Substitutions in a nanobody against an MGMT family protein

The target is an MGMT family protein from Candidatus Saccharibacteria: MVNNGNLQQAVYKLMSILPAEKVTTYGDLAVMAGSPGAARIVGGIAHSGPEELPWHRLVNVQGGLAIGYPGGQDAQRQLLAHDGIDCDNQYRVCDFATRRWRPKL

The starting nanobody binder, numbered sequentially along its chain, is: QVQLAESGGGLVQPGGSLRLSCSASGGSLAFSILGWYRQAPGKQRELVASIAGTINGRTNYADSVKGRFTISRDNVEKRVYLEMNNLKPEDTAVYYCNALRYRGNYWGQGTQVTVSS

The two are predicted to dock like this:
């Protein structure tokens, strides 16, 4: 069982090891952090999370970019493109199934 | 919180060169988009150049400055530069340093560049 403090630490750890060419989702982080179904809480953790973690690689379950991303979805897309991760003109990650990080836990 | 400070503006003749510098303090610039914007009197602020906040950051330039301006960054010193060559009167503006971070959009106070004979 993971309380909010342990969930936050687990999410920060997972983001710190997220490979540069991969993305992850709010739900995937929740599952990997031991709290399946806590995707909304993970969203809150990301919102107030450390700025040196790669939050631009956090997307929704369809590979969609965050509507509320600072600077807009174009800013998020630009950062993803710099990581070699292309997005389409509907702000979804191209080849999302391949880009979606699925580490063994 | 990130604080930005510009320097290097001034008065220069057409065809001349200037180098703008921006220093950043108070936080990490990881995963930021760093940039230079400018605003001429009566006009809206426009992007001049940007560079992604990673070591191998891609650059982007306004069409009006391509080939004449070069943005670069120094990750160790947390500085961003704008080399401006072959300056034209239409480049006259206040130039602003910008850092777009995950939780913040930070601006410097601006430095005046005036291109006049």
């Amino acid at each position: 069982m993971v309380n909010n403090g342990n969930l936050q630490q687990a999410v920060y750890k997972l983001m710190s090891i997220l490979p540069a060419e991969k993305v992850t989702t709010y739900g995937d982080l929740a599952v990997m952090a031991g709290s399946p179904g806590a995707a909304r809480i993970v969203g809150g953790i990301a919102h107030s999370g450390p700025e040196e973690l790669p939050w631009h690689r956090l997307v929704n379950v369809q590979g969609g970019l965050a509507i509320g991303y600072p600077g807009g979805q174009d800013a998020q897309r630009q950062l993803l493109a710099h990581d070699g991760i292309d997005c389409d003109n509907q702000y979804r990650v191209c080849d999302f199934a391949t880009r979606r990080w699925r580490p063994k836990l | 919180q990130v604080q930005l400070a510009e320097s290097g503006g001034g008065l220069v003749q057409p065809g001349g060169s200037l180098r703008l510098s921006c220093s950043a303090s108070g936080g990490s610039l990881a995963f930021s988009i760093l940039g230079w914007y400018r605003q001429a009197p009566g006009k809206q602020r426009e992007l001049v150049a940007s560079i992604a906040g990673t070591i191998n950051g891609r650059t982007n330039y306004a069409d009006s400055v391509k080939g004449r301006f070069t943005i670069s960054r120094d990750n160790v010193e947390k500085r961003v530069y704008l080399e401006m060559n072959n300056l034209k009167p239409e480049d006259t503006a206040v130039y602003y340093c910008n850092a777009l971070r995950y939780r913040g959009n930070y601006w410097g106070q601006g430095t005046q560049v005036t291109v006049s004979s």

Every structure and binding outcome here is a prediction, computed from modelled interfaces rather than measured.

Trial 1. After changing the binder's phenylalanine 31 to tyrosine and arginine 103 to glutamine, how well does it bind? Prediction: probably about as well as before. The substitutions add a hydroxyl in CDR1 and remove a positive charge from CDR3. Neither the starting design nor the variant can be placed reliably on the target, so there are no contacts to compare. The starting design remains the reference, the best so far.

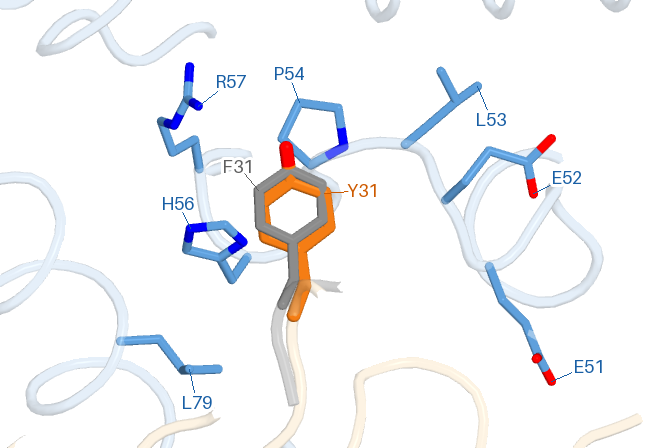
Binder phenylalanine 31 to tyrosine, with the old side chain gray, the new one orange and target residues, including Glu52, Leu53 and Pro54, blue. In every panel, a dashed line is a polar contact in that particular model; the discussion ignores those that don't recur across predictions.

Trial 2. Is a variant with threonine 54 to methionine and arginine 103 to phenylalanine going to bind the target worse? Prediction: yes, worse. Polar side chains in CDR2 and CDR3 give way to hydrophobic ones. With the binder's position still uncertain, contacts cannot explain the decline, and the reference stands.

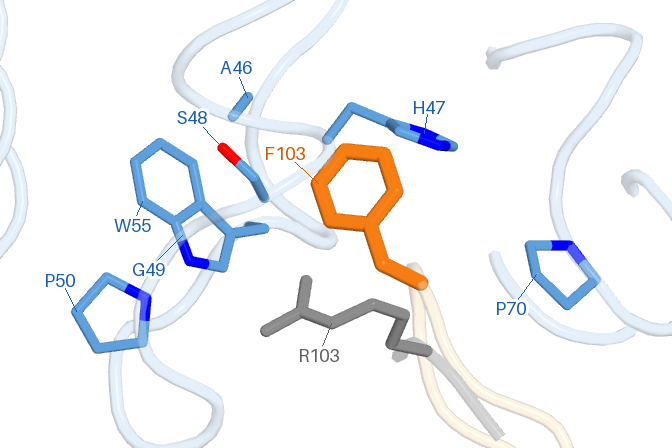
Binder arginine 103 to phenylalanine, shown with target His47, Gly49 and Pro70.

Trial 3. Is the binder improved by phenylalanine 31 to tyrosine together with glycine 57 to alanine? Prediction: it appears so. A credible pose emerges, with the binder's Tyr31 against Glu52, Leu53, Pro54 and His56 of a target loop, while its Ala57 makes no consistent contact. Tyrosine plausibly suits this partly polar, partly hydrophobic surface, but it brought no gain alongside Gln103 in trial 1, so the credit belongs to the pair. This variant becomes the reference.

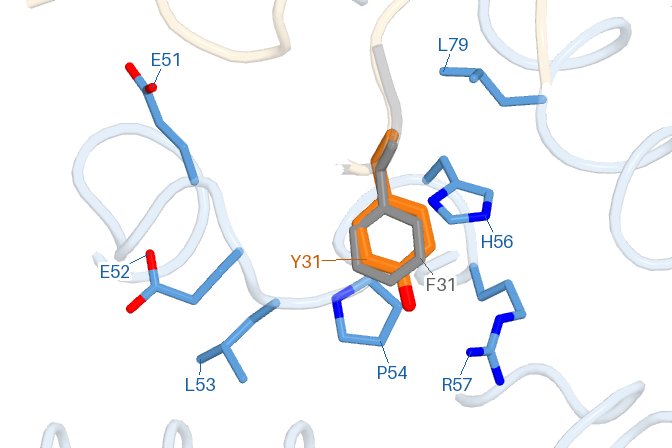
Binder phenylalanine 31 to tyrosine, shown with target Glu52, Leu53, Pro54 and His56.

Trial 4. Could isoleucine 33 to alanine, alanine 52 to glycine and leucine 100 to phenylalanine give the binder a tighter hold? Prediction: yes, a far tighter hold. The pose shifts. The binder's Ile33 lay against Ala75, Gln78 and Leu79 of a target helix; now Phe100 covers Ala75 and Leu79, whereas Leu100 met the target's Gly71. The smaller Ala33 rests on target His82, which Gly52 grazes. Trimming side chains may make room for the ring on this helix.

The binder also gains hydrogen bonds from Ser50 to target His82 and from Arg58 to the backbone of target Ala81, and its Thr54 meets target Asp83. Its Tyr31, Tyr102 and Arg103 give up contacts with target His56, His47 and Ser48, respectively. All three substitutions enter the reference.

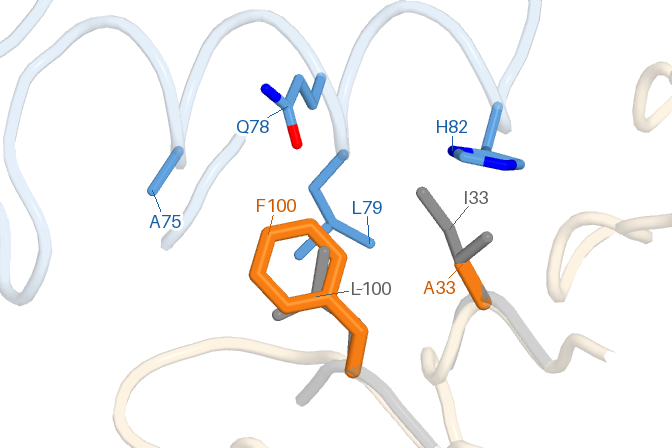
Binder leucine 100 to phenylalanine and isoleucine 33 to alanine, with the earlier binder overlaid on the variant's pose, beside target Ala75, Gln78, Leu79 and His82.

Trial 5. Pick the right word for binding after glycine 52 to aspartate and arginine 103 to leucine: stronger or weaker? Prediction: much weaker. In the reference, the binder's Arg103 hydrogen-bonds to the backbone of target His47 and Gly49 and lies against Pro70. Leucine's side chain cannot make such bonds, and aspartate brings bulk and charge close to target His82. Either could matter, but the variant has no dependable pose to examine. The reference is kept.

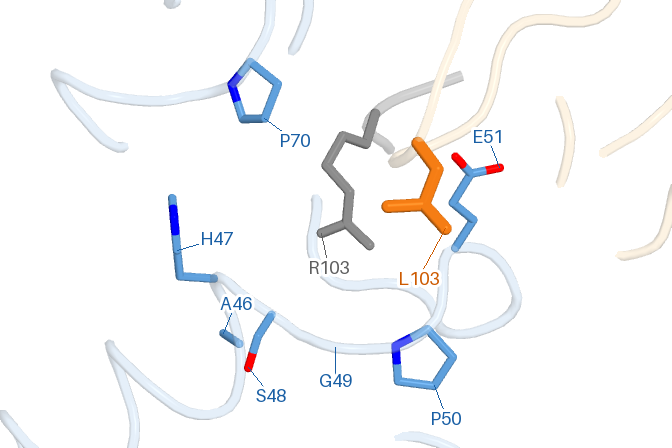
Binder arginine 103 to leucine, overlaid on the earlier design's pose, with target His47, Gly49 and Pro70.

Trial 6. After tyrosine 31, alanine 33 and tyrosine 102 each change to glutamine, how well does the binder bind? Prediction: probably far less well than before. The binder's Gln31 retains the loop contacts, and Gln33 adds hydrogen bonds to target Gln78 and His82. Gln102 still meets target Trp55, Tyr69 and Pro70, but lacks tyrosine's bonds to the backbone of Ala46 and His47. The binder's Arg101 also loses its salt bridge to target Glu52. The new bonds apparently cannot make up for the losses, so the reference stays.

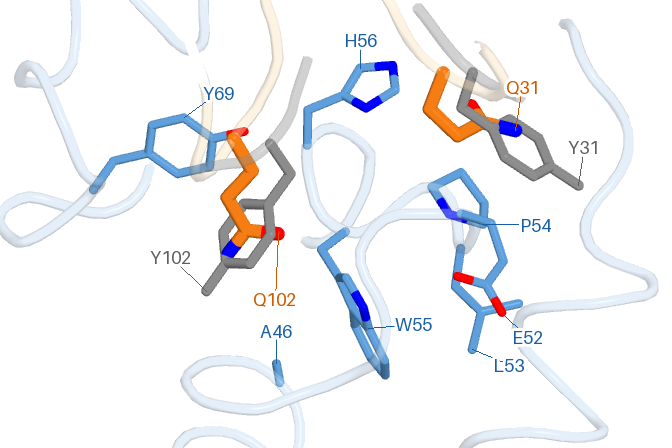
Binder tyrosines 102 and 31 to glutamine, shown with target Ala46, Glu52, Pro54, Trp55 and Tyr69.

Trial 7. Is a variant with tyrosine 31 to arginine and threonine 54 to serine going to bind worse? Prediction: yes, far worse. The binder's Arg31 abandons the packing on target Glu52, Leu53 and Pro54, bonds to the backbone of target Ser16, and sits near the target's Arg57, where like charges may repel. Binder position 54 moves from target Asp83 to Ala20, and the Arg101 salt bridge to target Glu52 disappears. Neither substitution is kept.

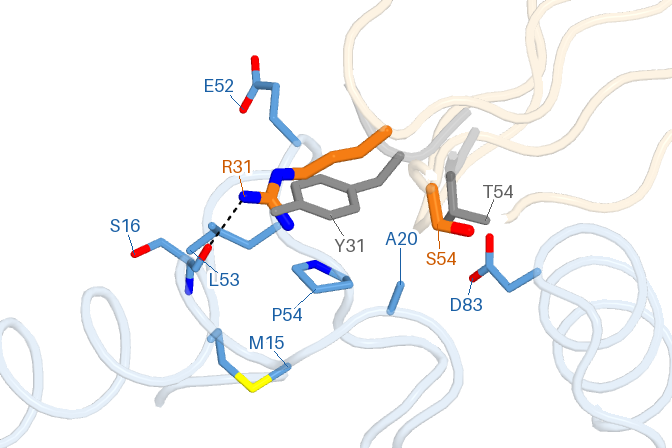
Binder tyrosine 31 to arginine and threonine 54 to serine, shown with target Ser16, Ala20, Glu52, Pro54 and Asp83.

Trial 8. Is the binder improved by tyrosine 31 to valine and serine 50 to leucine? Prediction: it appears not; binding worsens greatly. The binder's Val31 reaches the same target loop residues as tyrosine, though with less surface to offer. Leu50 replaces serine's hydrogen bond to target His82 with simple packing, and may crowd that spot, since the binder's Ala33 no longer meets the histidine. Its Arg103 also loses the bond to the target's His47 backbone. The reference is unchanged.

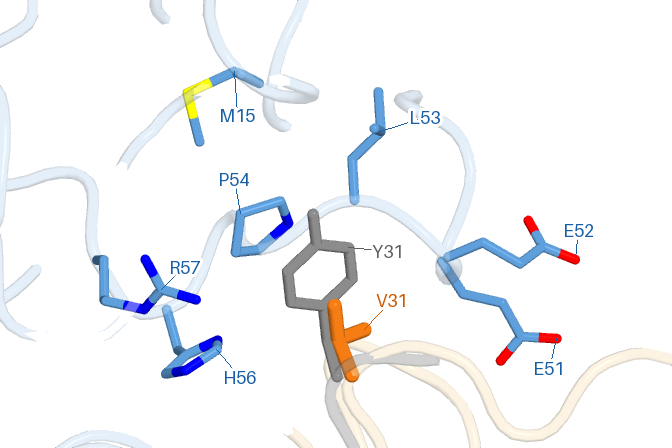
Binder tyrosine 31 to valine, shown with target Glu52, Leu53 and Pro54.

Trial 9. Could alanine 57 to glycine and tyrosine 106 to leucine give the binder a tighter hold? Prediction: yes, a tighter hold. The restored Gly57 skims target His82, Asp83 and Gly84, where alanine brushed only His82. Leu106 gives up tyrosine's hydrogen bond to target Glu51 and has no regular partner. That may free the glutamate, which now forms salt bridges with the binder's Arg101 and Arg103. Binder Phe100 also extends onto target His82.

These gains seem to outweigh the lost links from binder Ser50, Arg101 and Tyr102 to target His82, Glu52 and the His47 backbone, respectively. Both substitutions pass into the reference.

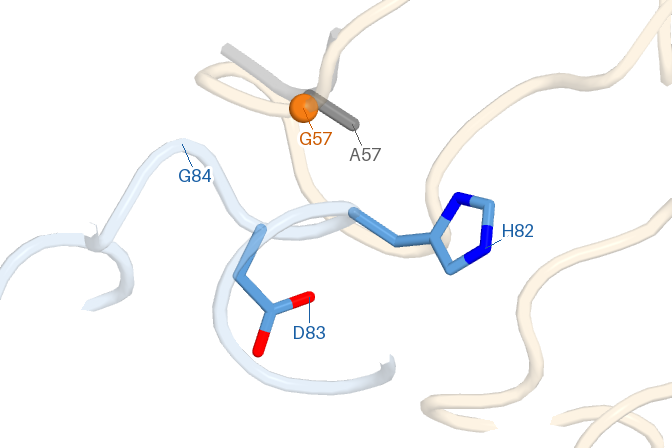
Binder alanine 57 to glycine, shown with target His82, Asp83 and Gly84.

Trial 10. With tyrosine 31 to phenylalanine and alanine 33 to valine, is binding stronger or weaker? Prediction: much weaker. The binder's Phe31 touches the same target residues as tyrosine, so the contacts reveal no role for the missing hydroxyl. Val33 reaches target Leu79 as well as His82, but the binder's Phe100 loses His82. A larger residue 33 may compete with the ring for space on the helix. The reference stands.

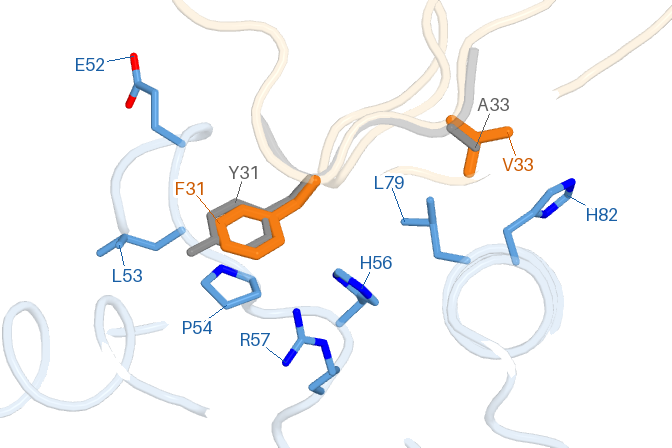
Binder tyrosine 31 to phenylalanine and alanine 33 to valine, shown with target Glu52, Pro54, Leu79 and His82.

Trial 11. After alanine 33 to leucine and tyrosine 102 to asparagine, how well does the binder bind? Prediction: probably far less well than before. No reliable pose remains. Leucine adds bulk where the binder's Ala33 fitted against target His82. Asparagine is probably too short to do what Tyr102 does, lying among target Trp55, Tyr69 and Pro70 while bonding to the Ala46 backbone. Both substitutions are dropped.

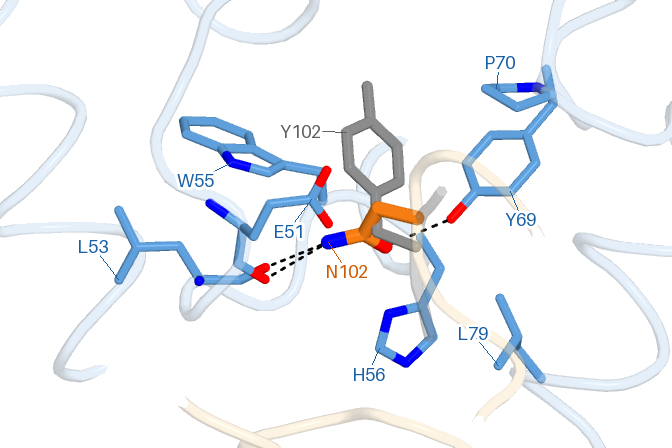
Binder tyrosine 102 to asparagine, shown with target Trp55, Tyr69 and Pro70.

Trial 12. Is a variant with phenylalanine 100 to tyrosine and arginine 103 to lysine going to bind worse? Prediction: yes, far worse. The binder's Tyr100 hydrogen-bonds to target Gln78 and the Ala75 backbone, but no longer packs against Ala75. Lys103 keeps the bond to the target's His47 backbone, yet loses the one to Gly49, along with the salt bridge and hydrogen bond to Glu51. Arginine's broad, forked tip can serve several partners at once, so charge alone may be insufficient. The reference stays.

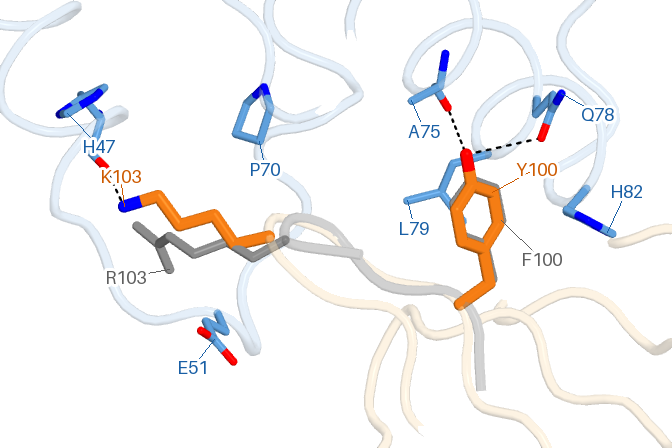
Binder arginine 103 to lysine and phenylalanine 100 to tyrosine, shown with target His47, Glu51, Ala75 and Gln78.

Trial 13. Is the binder improved by alanine 33 to leucine and asparagine 56 to tryptophan? Prediction: it appears not; binding worsens sharply. The binder's Asn56 only skirted target Ala20, Glu21, Asp83 and Gly84, and the variant finds no convincing placement. Tryptophan could be too large here, but Leu33, beside target His82, also accompanied the lost pose in trial 11 and may be enough by itself. Neither is carried forward.

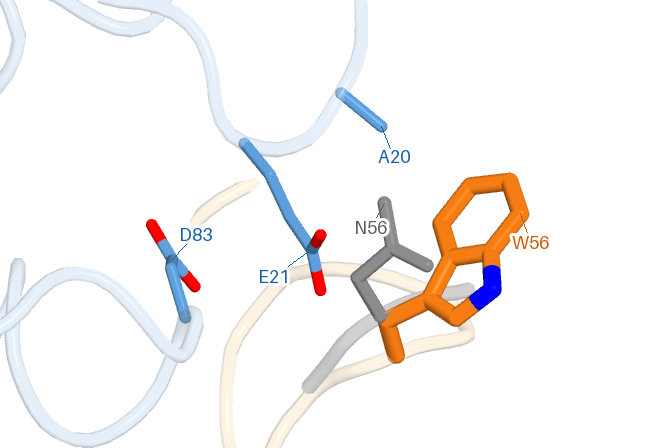
Binder asparagine 56 to tryptophan, shown with target Ala20, Glu21 and Asp83.

Trial 14. Could glycine 53 to alanine and tyrosine 102 to glycine give the binder a tighter hold? Prediction: no, a far looser hold. The pose becomes uncertain. Glycine at binder position 102 removes both the ring that met target Trp55, Tyr69 and Pro70 and the hydroxyl available to the Ala46 backbone. That seems the likelier cause, though Ala53 could restrict CDR2 where glycine grazed target Asp83. The reference is retained.

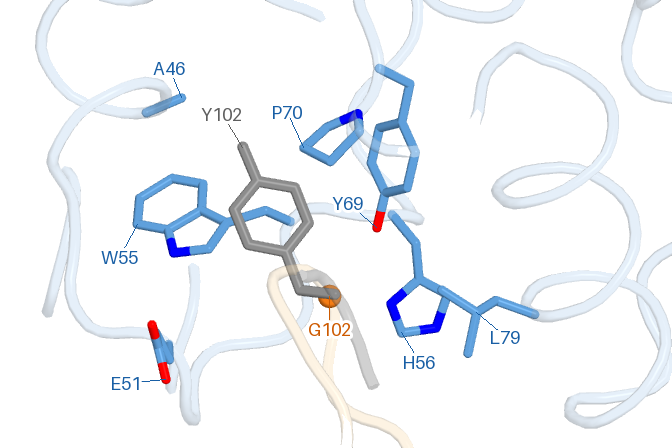
Binder tyrosine 102 to glycine, shown with target Ala46, Trp55, Tyr69 and Pro70.

Trial 15. Which word fits binding after tyrosine 31 to leucine and glycine 57 to tyrosine: stronger or weaker? Prediction: much weaker. The variant cannot be positioned with confidence. Leucine lacks the flat ring that lay on target Glu52, Leu53 and Pro54, and a tyrosine may not fit where the binder's Gly57 passed close to target His82, Asp83 and Gly84. The reference remains.

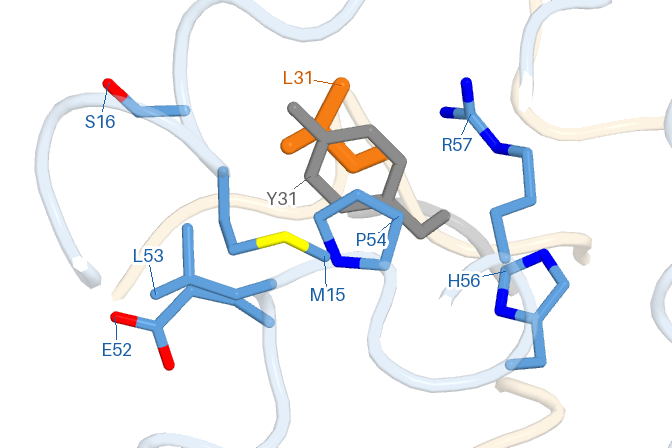
Binder tyrosine 31 to leucine, shown with target Glu52, Leu53 and Pro54.

Trial 16. After tyrosine 31 to asparagine and serine 50 to leucine, how well does the binder bind? Prediction: probably far less well than before. The binder's Asn31 stays against target Leu53 and Pro54, trading its packing on Glu52 for hydrogen bonds to that residue's backbone and to target Arg57. Leu50 presses on target His82, which serine only brushed. These contacts do not explain the decline; the missing ring or leucine's bulk might. The reference holds.

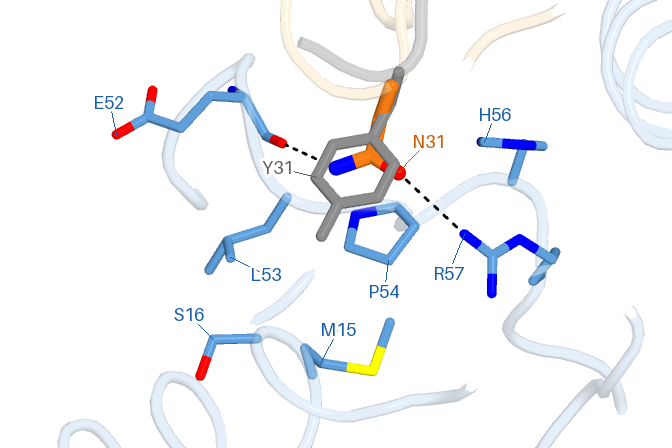
Binder tyrosine 31 to asparagine, shown with target Glu52, Leu53, Pro54 and Arg57.

Trial 17. Is a variant with serine 50 to arginine, threonine 54 to proline and glycine 57 to arginine going to bind worse? Prediction: yes, far worse. No trustworthy pose is found. Long, charged side chains replace small binder residues near target His82, while proline constrains the backbone where the binder's Thr54 rested on target Ala20. Any of these could disturb the fit of CDR2, and none is kept.

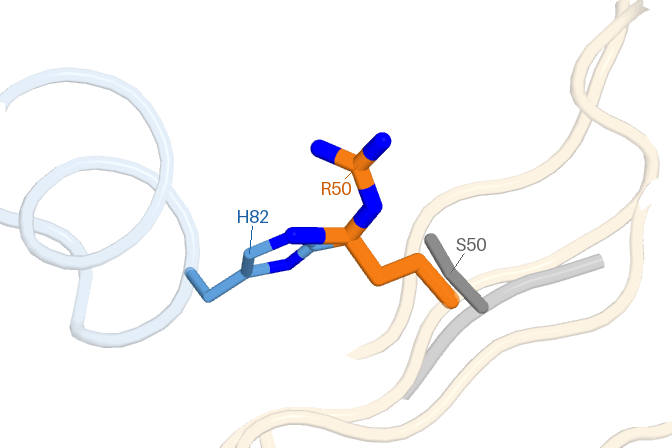
Binder serine 50 to arginine, shown with target His82.

Trial 18. Is the binder improved by alanine 33 to isoleucine and arginine 101 to lysine? Prediction: it appears not; binding worsens greatly. The binder's Ile33 spreads across target Gln78, Leu79 and His82, while its Phe100 loses His82, as happened with Val33. Lys101 preserves the salt bridge to target Glu51 but not arginine's packing there. Despite some gains nearby, binder Thr54 leaves target Ala20, and the binder's Arg103 backbone loses its bond to Glu51. The reference is unchanged.

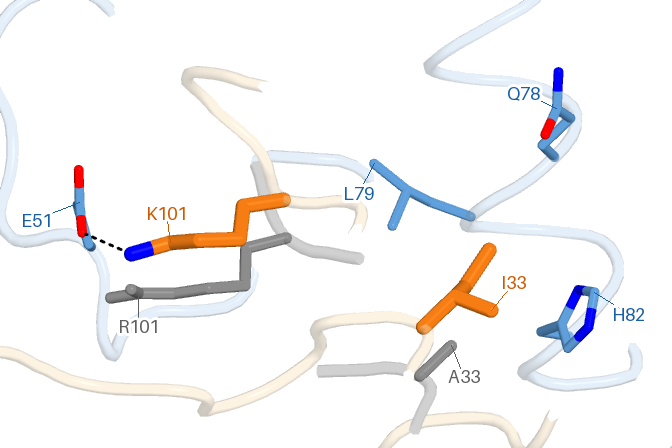
Binder alanine 33 to isoleucine and arginine 101 to lysine, shown with target Glu51, Gln78, Leu79 and His82.

The best design is the reference from trial 9, predicted to bind far better than the start, with a confidently modelled interface. It carries Tyr31, Ala33, Gly52, Phe100 and Leu106, with position 57 back at glycine: QVQLAESGGGLVQPGGSLRLSCSASGGSLAYSALGWYRQAPGKQRELVASIGGTINGRTNYADSVKGRFTISRDNVEKRVYLEMNNLKPEDTAVYYCNAFRYRGNLWGQGTQVTVSS

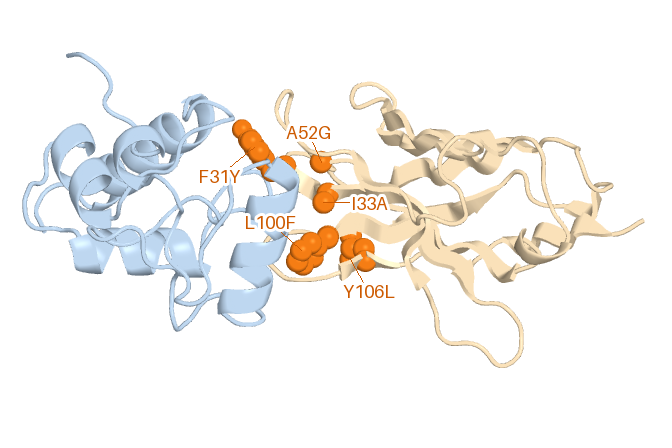
The whole final complex, with the target pale blue, the binder pale orange and side chains that differ from the start as orange spheres.

What does this target want from a binder? No substitution was tested alone, so each preference is an inference. Along the target helix from Ala75 to His82, the predictions favor phenylalanine at binder position 100 beside a small alanine at 33, with compact residues at 50, 52 and 57. They favor tyrosine at binder position 31 against the target's Glu52 to Pro54, and at 102 among the target's Trp55, Tyr69 and Pro70. They favor arginines at binder positions 101 and 103 to pair with target Glu51, the latter also bonding to the target backbone, and leucine at 106 may help by leaving that glutamate free.

The binder's Thr54 rests on target Ala20. Its Ser28, against target Glu52, and its Arg58, which bonds to the target backbone at Ala81 and His82 and pairs with Asp86, complete the modelled interface but were never varied.

The predictions argue against bulk near target His82, positive charge near target Arg57, removing either interface tyrosine's ring, and treating lysine as equivalent to arginine. They also caution that extra hydrogen bonds need not improve a design when the surrounding fit suffers.